The site on this PqqD family peptide modification chaperone, from Lachnospiraceae, poses a mixed chemical problem: its strands offer backbone hydrogen bonds and hydrophobic side chains, with lysines and glutamates close beside them. The binder was a nanobody, numbered here sequentially along its chain, as was the target. All structures and outcomes came from comparing computed models, and none was measured.

Target sequence: MKKTEGYIVKRLEDEYLVLPTGKRTEEVNEVISLSETAGFIYLHAEEAENIDELAQIVGKEYGIDSSEVYEDVKSVVKTLQDKRILL

Starting nanobody: QVQLQESGGGLVQAGDSLRLSCAASGRISSGFGAGWFRQAPGKEREFVAASLTGTVYADSVKGRFTISRNNAKNTVYLQMNSLKPEDTAVYYCVAFRLRISGKVPVRIFGMYWGQGTQVTVSS

Backbone model:
């Protein structure tokens, strides 16, 4: 899955800030804070072609089966896609 | 509803320090975040620093710039040390206000921009 260009990510203790930069600041007037897990999903989204593959990456990181994180991964991905932060 | 006015910009020499201030007017509740962006001539606006539950900085200014806040005065500061010609830009103050409808794993903040203050660093 592809990340929309014009965003930077900054780690803030146990969460991640996704901020518009460059020309994106002319189109977007929102900053997003992601939980530690939601931030991991976003940071690794381009390594996966679909939600199934991303759930496998997440499950491997947390030592649990991908089926147990699938709905959480799907929910985060859909939220970011609705905001056009993830394509 | 949030109006921001930056001050403290000016012309300085490389190696100098400068402190920018950003006064908020209008209704600001406690717990909002703040930040600074800048735009150099001929370049796009870029992130400099933000303060929410902690502070974060662009790599190009880390260790030289410090963001701080005085919530009692509704004021945000940017202390800029060891200034370089590359720091020449219009600096914009930004307030971040949490939207009520944010989901727990994803929180969304509206951004409110000031008018900008010019900083020029000569070599």

The nanobody's CDR3 ran along target residues Asn29 to Ser35, while its CDR2 and framework met the region from Ile8 to Thr25. Every replacement was made in the nanobody.

## Variant 1

Once Thr53 to Gln, Thr55 to Ile and Phe109 to Glu were made, the predicted interaction was severely undermined, leaving no reliable pose. In CDR2, Thr53 had hydrogen-bonded to target Glu15 and Thr55 had grazed Leu12. In CDR3, Phe109 had packed against target Val31, where a charge may be costly to bury.

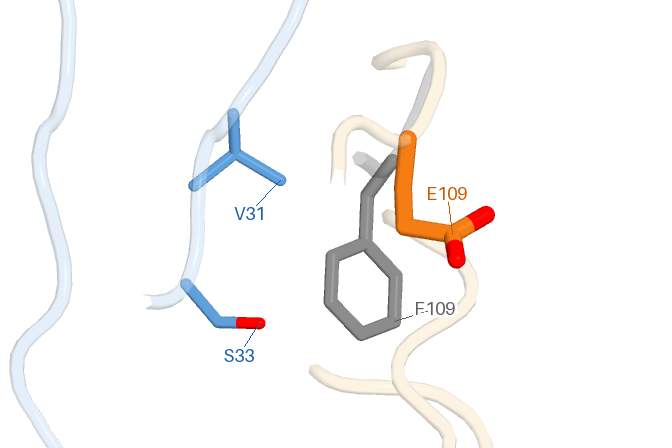
Phe109 to Glu near target Val31 and Ser33, with the old side chain gray, the new one orange and target residues blue. These views use one predicted model apiece and draw its polar contacts as dashes; a bond that most other predictions lack is treated as absent in the text.

## Variant 2

The binder carrying Arg99 to Lys and Val106 to Ala roughly matched the starting design in predicted binding. Lysine kept the salt bridge to target Glu30. Alanine gave up valine's packing on target Leu34 and Thr79, while binder Pro105 gained contact with target Val76, perhaps compensating.

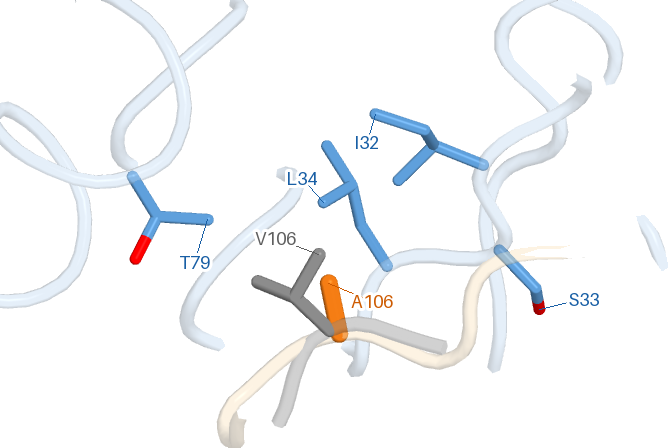
Val106 to Ala beside target Ile32, Ser33, Leu34 and Thr79.

## Variant 3

With Val106 to Gln and Arg107 to Gln, predicted engagement waned. Gln106 packed on target Ile32 and Leu34 instead of Leu34 and Thr79, and Gln107 lost the salt bridge to Glu15. Neighboring binder Ile108 also left target Ile32 and Lys83, suggesting disturbed loop packing.

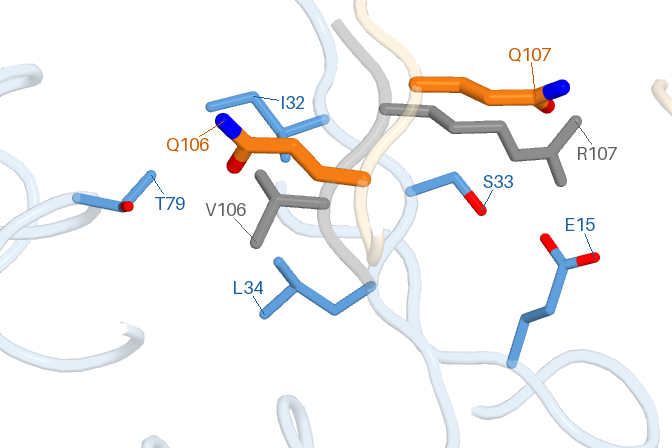
Val106 to Gln and Arg107 to Gln with target Glu15, Ile32, Ser33, Leu34 and Thr79.

## Variant 4

Gly54 to Ile and Phe109 to Lys sharply weakened the modelled interaction, and no dependable pose emerged. Gly54 had only brushed target Leu12. Both charges had now accompanied a collapse at position 109, suggesting that target Val31 needs an uncharged partner, though neither was tested alone.

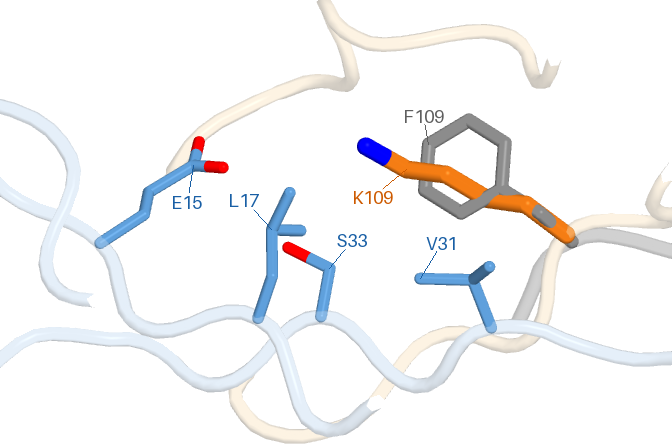
Phe109 to Lys among target Glu15, Leu17, Val31 and Ser33.

## Variant 5

A binder with Leu52 to Tyr, Arg107 to His and Phe109 to Met performed about as well as the starting design in prediction. Tyr52 extended its packing from target Leu17 to Leu12 and Glu15. Hydrophobic Met109 still covered target Val31. His107 kept the backbone bond to target Ser33 but lost the Glu15 salt bridge, which therefore seemed dispensable here.

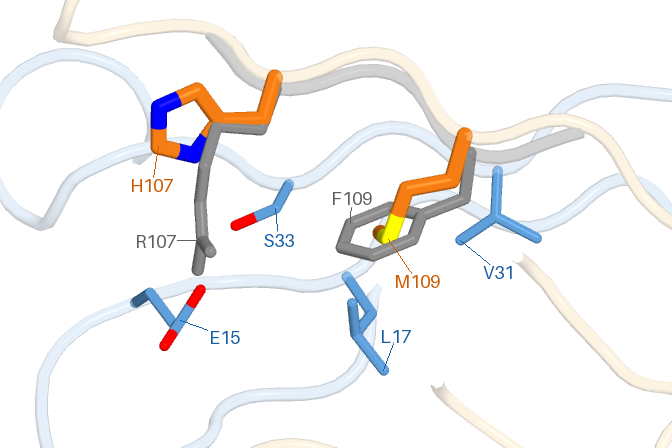
Phe109 to Met and Arg107 to His with target Glu15, Leu17, Val31 and Ser33.

## Variant 6

Predicted engagement was essentially unchanged by Val56 to Thr and Ile108 to Phe. Threonine, similar in shape to valine, still packed on target Lys10 and Leu12. Phe108 retained target Ile32 and Lys83 and traded Glu30 for Thr79, so this spot appeared to have room for a larger hydrophobe.

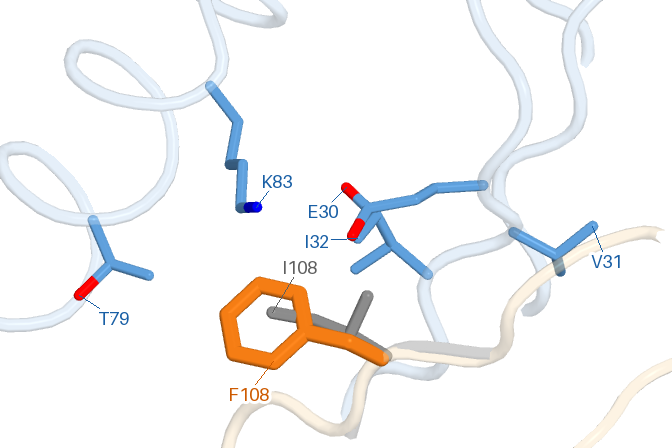
Ile108 to Phe among target Glu30, Val31, Ile32, Thr79 and Lys83.

## Variant 7

After Val56 to Gln and Met111 to Gln, the predicted interaction deteriorated greatly and the pose became uncertain. Val56 had rested on target Lys10 and Leu12, and Met111 on Pro20, Asn29, Glu30 and Val31. A polar amide may be a poor substitute in either packed position.

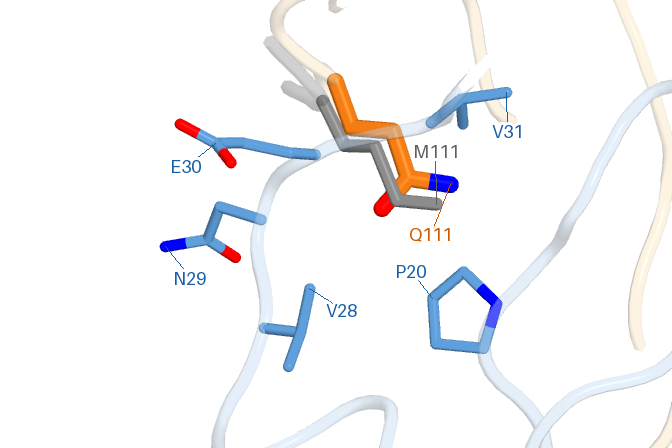
Met111 to Gln near target Pro20, Val28, Asn29, Glu30 and Val31.

## Variant 8

The binder carrying Gly54 to Asp, Asp59 to Tyr and Val106 to Tyr underperformed the starting design in predicted binding. Asp54 made no lasting contact, and Tyr59 forfeited the framework-side salt bridge to target Lys10, a plausible cost. Tyr106 added target Ile32 to its packing, yet the combination still fell short.

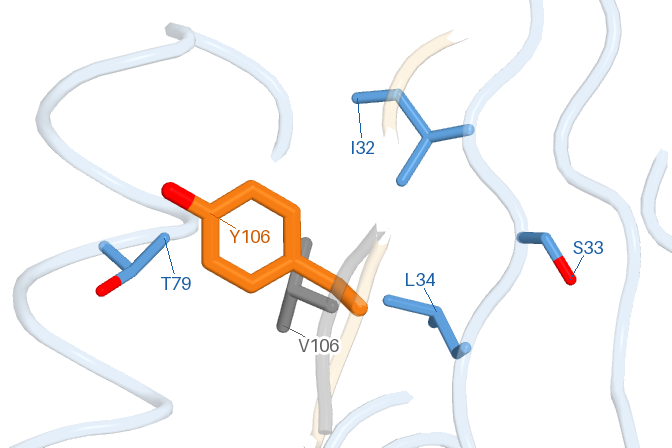
Val106 to Tyr beside target Ile32, Ser33, Leu34 and Thr79.

## Variant 9

With Arg107 to Gly and Ile108 to Lys, modelled engagement fell steeply, with no trustworthy pose. Glycine may have loosened the backbone paired with target Ser33. Lysine put a positive charge where isoleucine had packed against target Ile32 and the likewise positive Lys83.

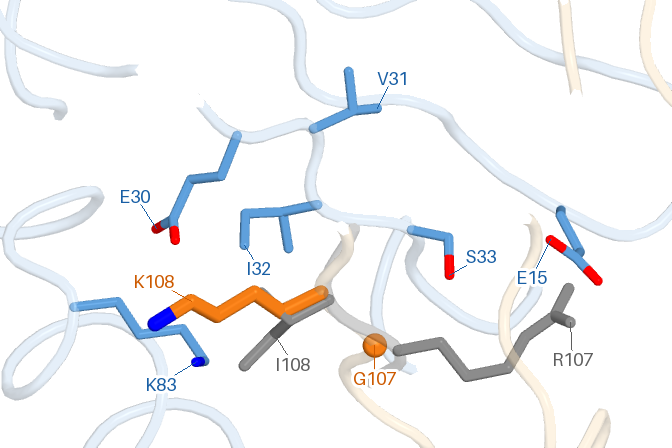
Ile108 to Lys and Arg107 to Gly with target Glu15, Glu30, Val31, Ile32, Ser33 and Lys83.

## Variant 10

Once Phe96 to Leu and Pro105 to Ala were made in CDR3, the predicted interaction strengthened, and this became the best design so far. Leu96 still packed on target Val31. Ala105 kept the backbone bond to target Ser35 without proline's packing. Binder Leu52 gained target Leu12 while Ile108 lost Ile32, so the contacts gave no clear explanation.

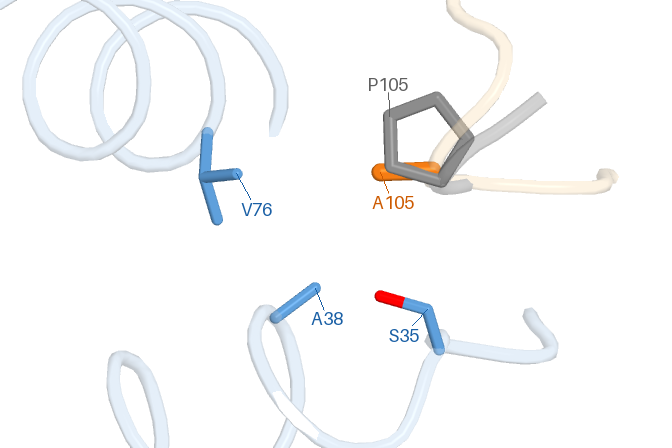
Pro105 to Ala near target Ser35, Ala38 and Val76.

## Variant 11

A binder with Leu96 to Ala and Gly110 to Gln was predicted to bind about as well as the best design so far. Ala96 no longer reached target Val31, while Gln110 gained a hydrogen bond to the backbone of Asn29. These effects may have offset each other.

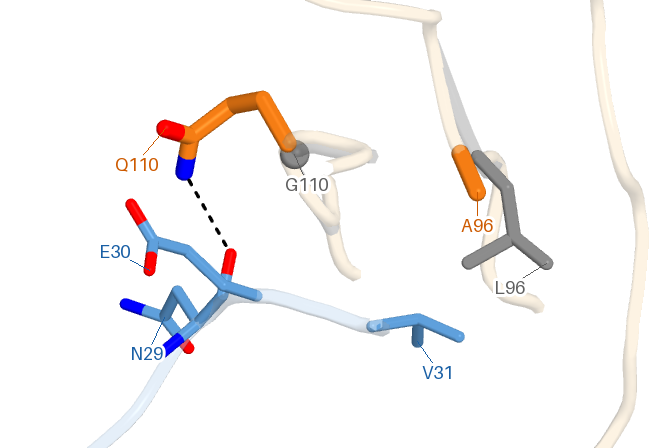
Gly110 to Gln and Leu96 to Ala with target Asn29, Glu30 and Val31.

## Variant 12

Predicted engagement declined with Arg107 to Glu and Phe109 to Leu. Glu107 kept only its backbone bond to target Ser33, and put an acid where arginine had paired with Glu15, which could cause repulsion. Leu109 still packed on target Val31, but binder Leu96 no longer did.

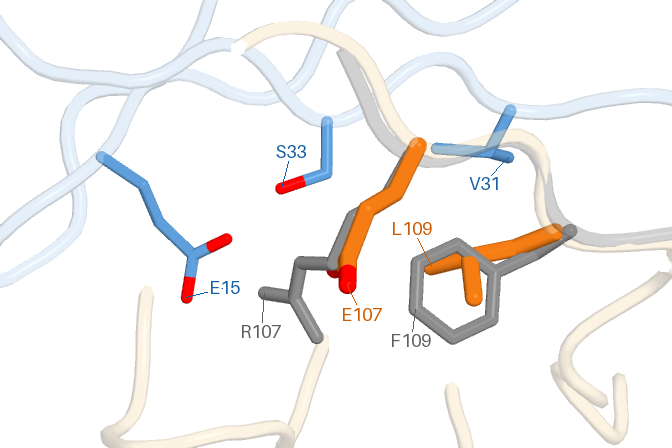
Arg107 to Glu and Phe109 to Leu with target Glu15, Val31 and Ser33.

## Variant 13

Thr53 to Ser, Tyr57 to Asn and Phe109 to Tyr strengthened the predicted interaction, and all three were carried forward. Ser53 hydrogen-bonded to target Glu15, which threonine had by then only skimmed, and Asn57 kept the backbone bond to Lys10. Tyr109 packed on target Ser33 as well as Val31. Binder Arg107 lost its salt bridge to Glu15, again suggesting that this bridge was optional.

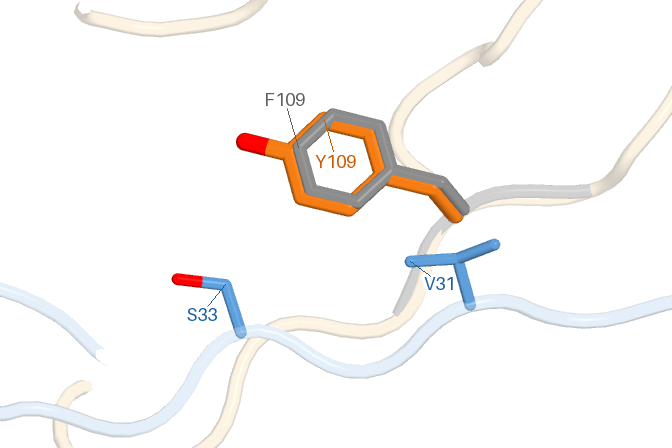
Phe109 to Tyr against target Val31 and Ser33.

## Variant 14

The binder carrying Val56 to Pro and Arg107 to Asp fell below the best design so far in predicted binding. Pro56 left target Lys10 and Leu12, and the hydrogen bonds from binder Ser53 and Asn57 disappeared, as if proline had distorted CDR2. Asp107 kept the backbone bond to target Ser33, though its charge may also have hurt.

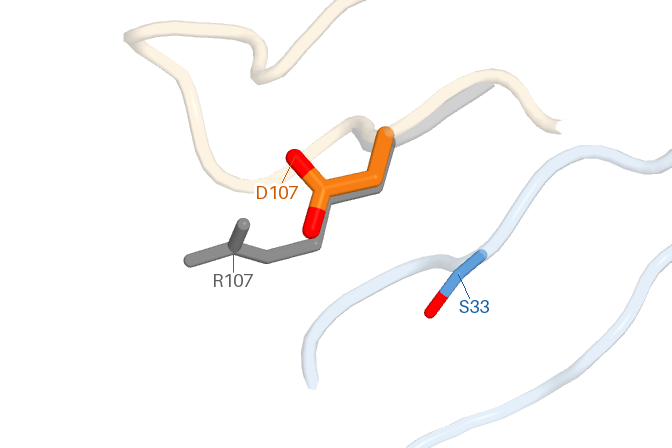
Arg107 to Asp beside target Ser33.

## Variant 15

Modelled engagement held roughly steady with Val106 to Thr and Met111 to Ile. Thr106 still packed on target Leu34 and Thr79, and Ile111 reproduced methionine's contacts with Pro20 and Asn29 through Val31. Keeping the shape at 106 and the hydrophobicity at 111 apparently sufficed.

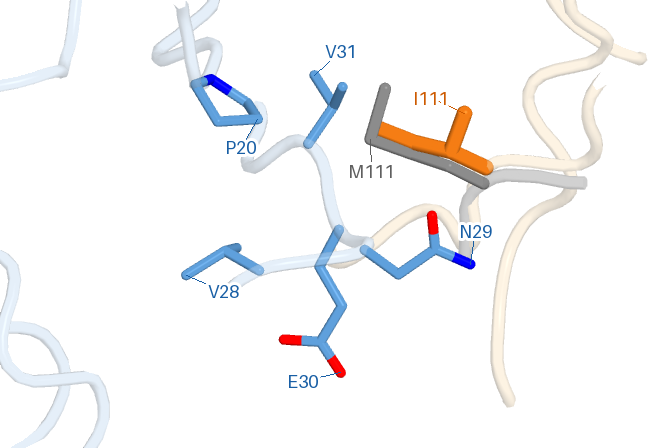
Met111 to Ile near target Pro20, Val28, Asn29, Glu30 and Val31.

## Variant 16

Once Val56 to Thr and Gly102 to Ser were made, the predicted interaction grew stronger, and both were kept. Thr56 packed on target Lys10 and Leu12 as valine had, and position 102 in CDR3 made no persistent contact before or after. The contacts did not explain the gain, and Thr56 had earlier appeared in a neutral variant.

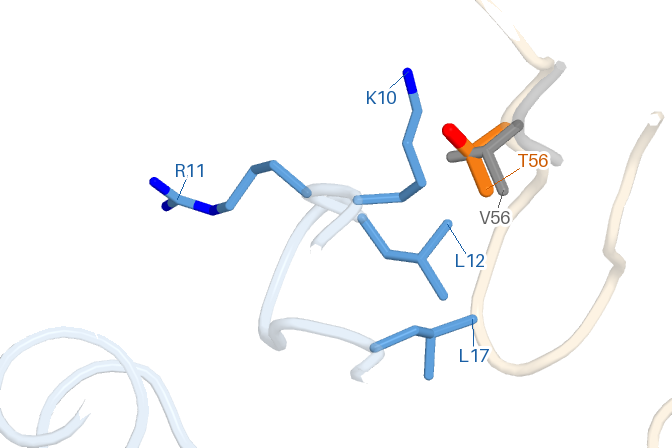
Val56 to Thr among target Lys10, Arg11, Leu12 and Leu17.

## Variant 17

A binder with Leu52 to Thr, Thr56 to Leu and Arg107 to Lys was predicted to bind far more weakly than the best design so far. Thr52 and Leu56 both gained packing on target Leu17, and Lys107 kept the backbone bond to Ser33. However, binder Phe47 lost target Lys10 and binder Tyr109 lost Ser33. Crowding by Leu56 was possible, but the size of the drop remained unexplained.

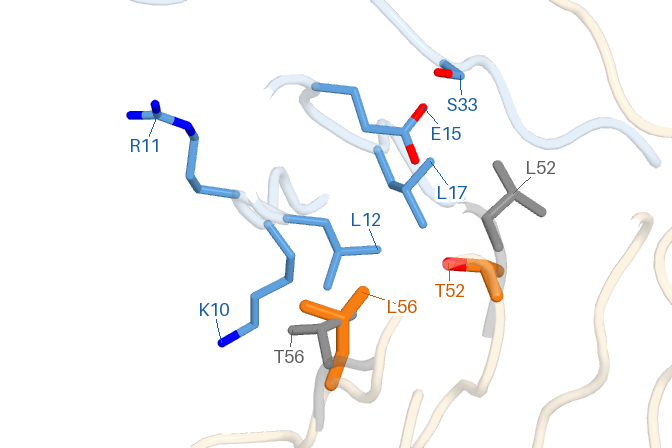
Thr56 to Leu and Leu52 to Thr with target Lys10, Arg11, Leu12, Glu15, Leu17 and Ser33.

## Variant 18

With Ser53 to Glu, Ala105 to Asp and Ile108 to Ala, predicted engagement weakened. Asp105 added a hydrogen bond and packing with target Ser35. Glu53, however, lost the bond to the like-charged target Glu15, and Ala108 no longer reached Ile32 or Lys83. Either loss could have outweighed the new contacts.

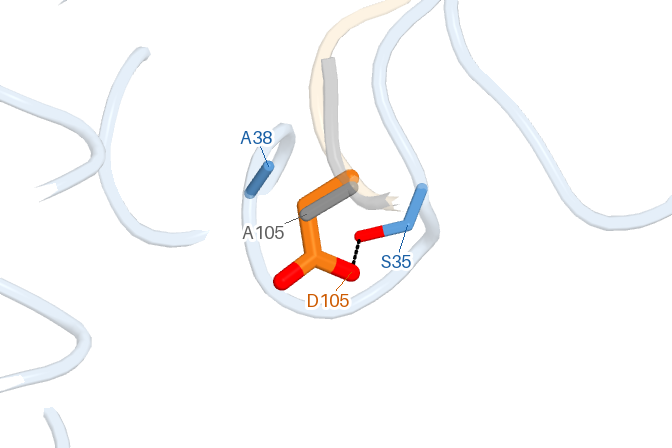
Ala105 to Asp near target Ser35 and Ala38.

## The resulting design

The best design overall was variant 16, which carried Thr53 to Ser, Val56 to Thr, Tyr57 to Asn, Phe96 to Leu, Gly102 to Ser, Pro105 to Ala and Phe109 to Tyr. Its modelled interface was confident, and its predicted binding far exceeded that of the starting design.

Final nanobody: QVQLQESGGGLVQAGDSLRLSCAASGRISSGFGAGWFRQAPGKEREFVAASLSGTTNADSVKGRFTISRNNAKNTVYLQMNSLKPEDTAVYYCVALRLRISSKVAVRIYGMYWGQGTQVTVSS

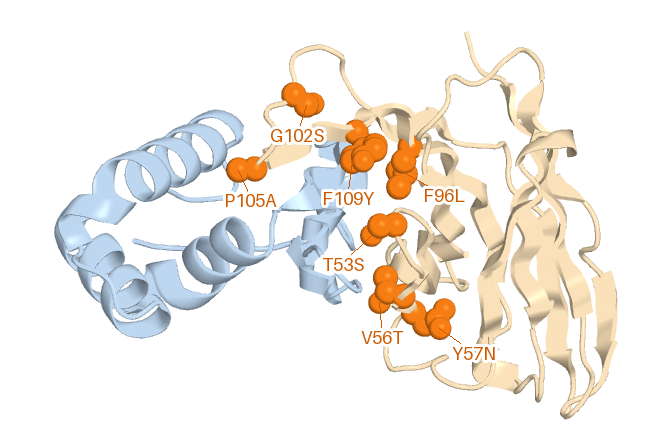
The whole final complex, with the target pale blue, the binder pale orange and side chains that differ from the start as orange spheres.

## What the target wants

Because replacements always came in groups, these preferences are inferences. The predictions favored a CDR3 whose backbone at 105, 107, 109 and 111 paired with target Ser35, Ser33, Val31 and Asn29. Along it, they favored Val or Thr at 106 against target Leu34, Ile or Phe at 108 against Ile32 and Lys83, Tyr, Phe or Met at 109 beside Val31, and Met or Ile at 111 against Pro20.

In CDR2, they favored a small hydroxyl side chain at 53 for target Glu15 and a compact, branched one at 56 against Lys10 and Leu12. The best design also retained binder Phe47 on target Ile8, Lys10 and Leu19, and salt bridges from binder Asp59 to target Lys10 and binder Arg99 to target Glu30.

The predictions argued against charges at 108 or 109, acids at 53 or 107, Gln at 111, and Pro or longer side chains at 56. Arg was the safest choice at 107 even without its salt bridge, and only His replaced it without a predicted loss.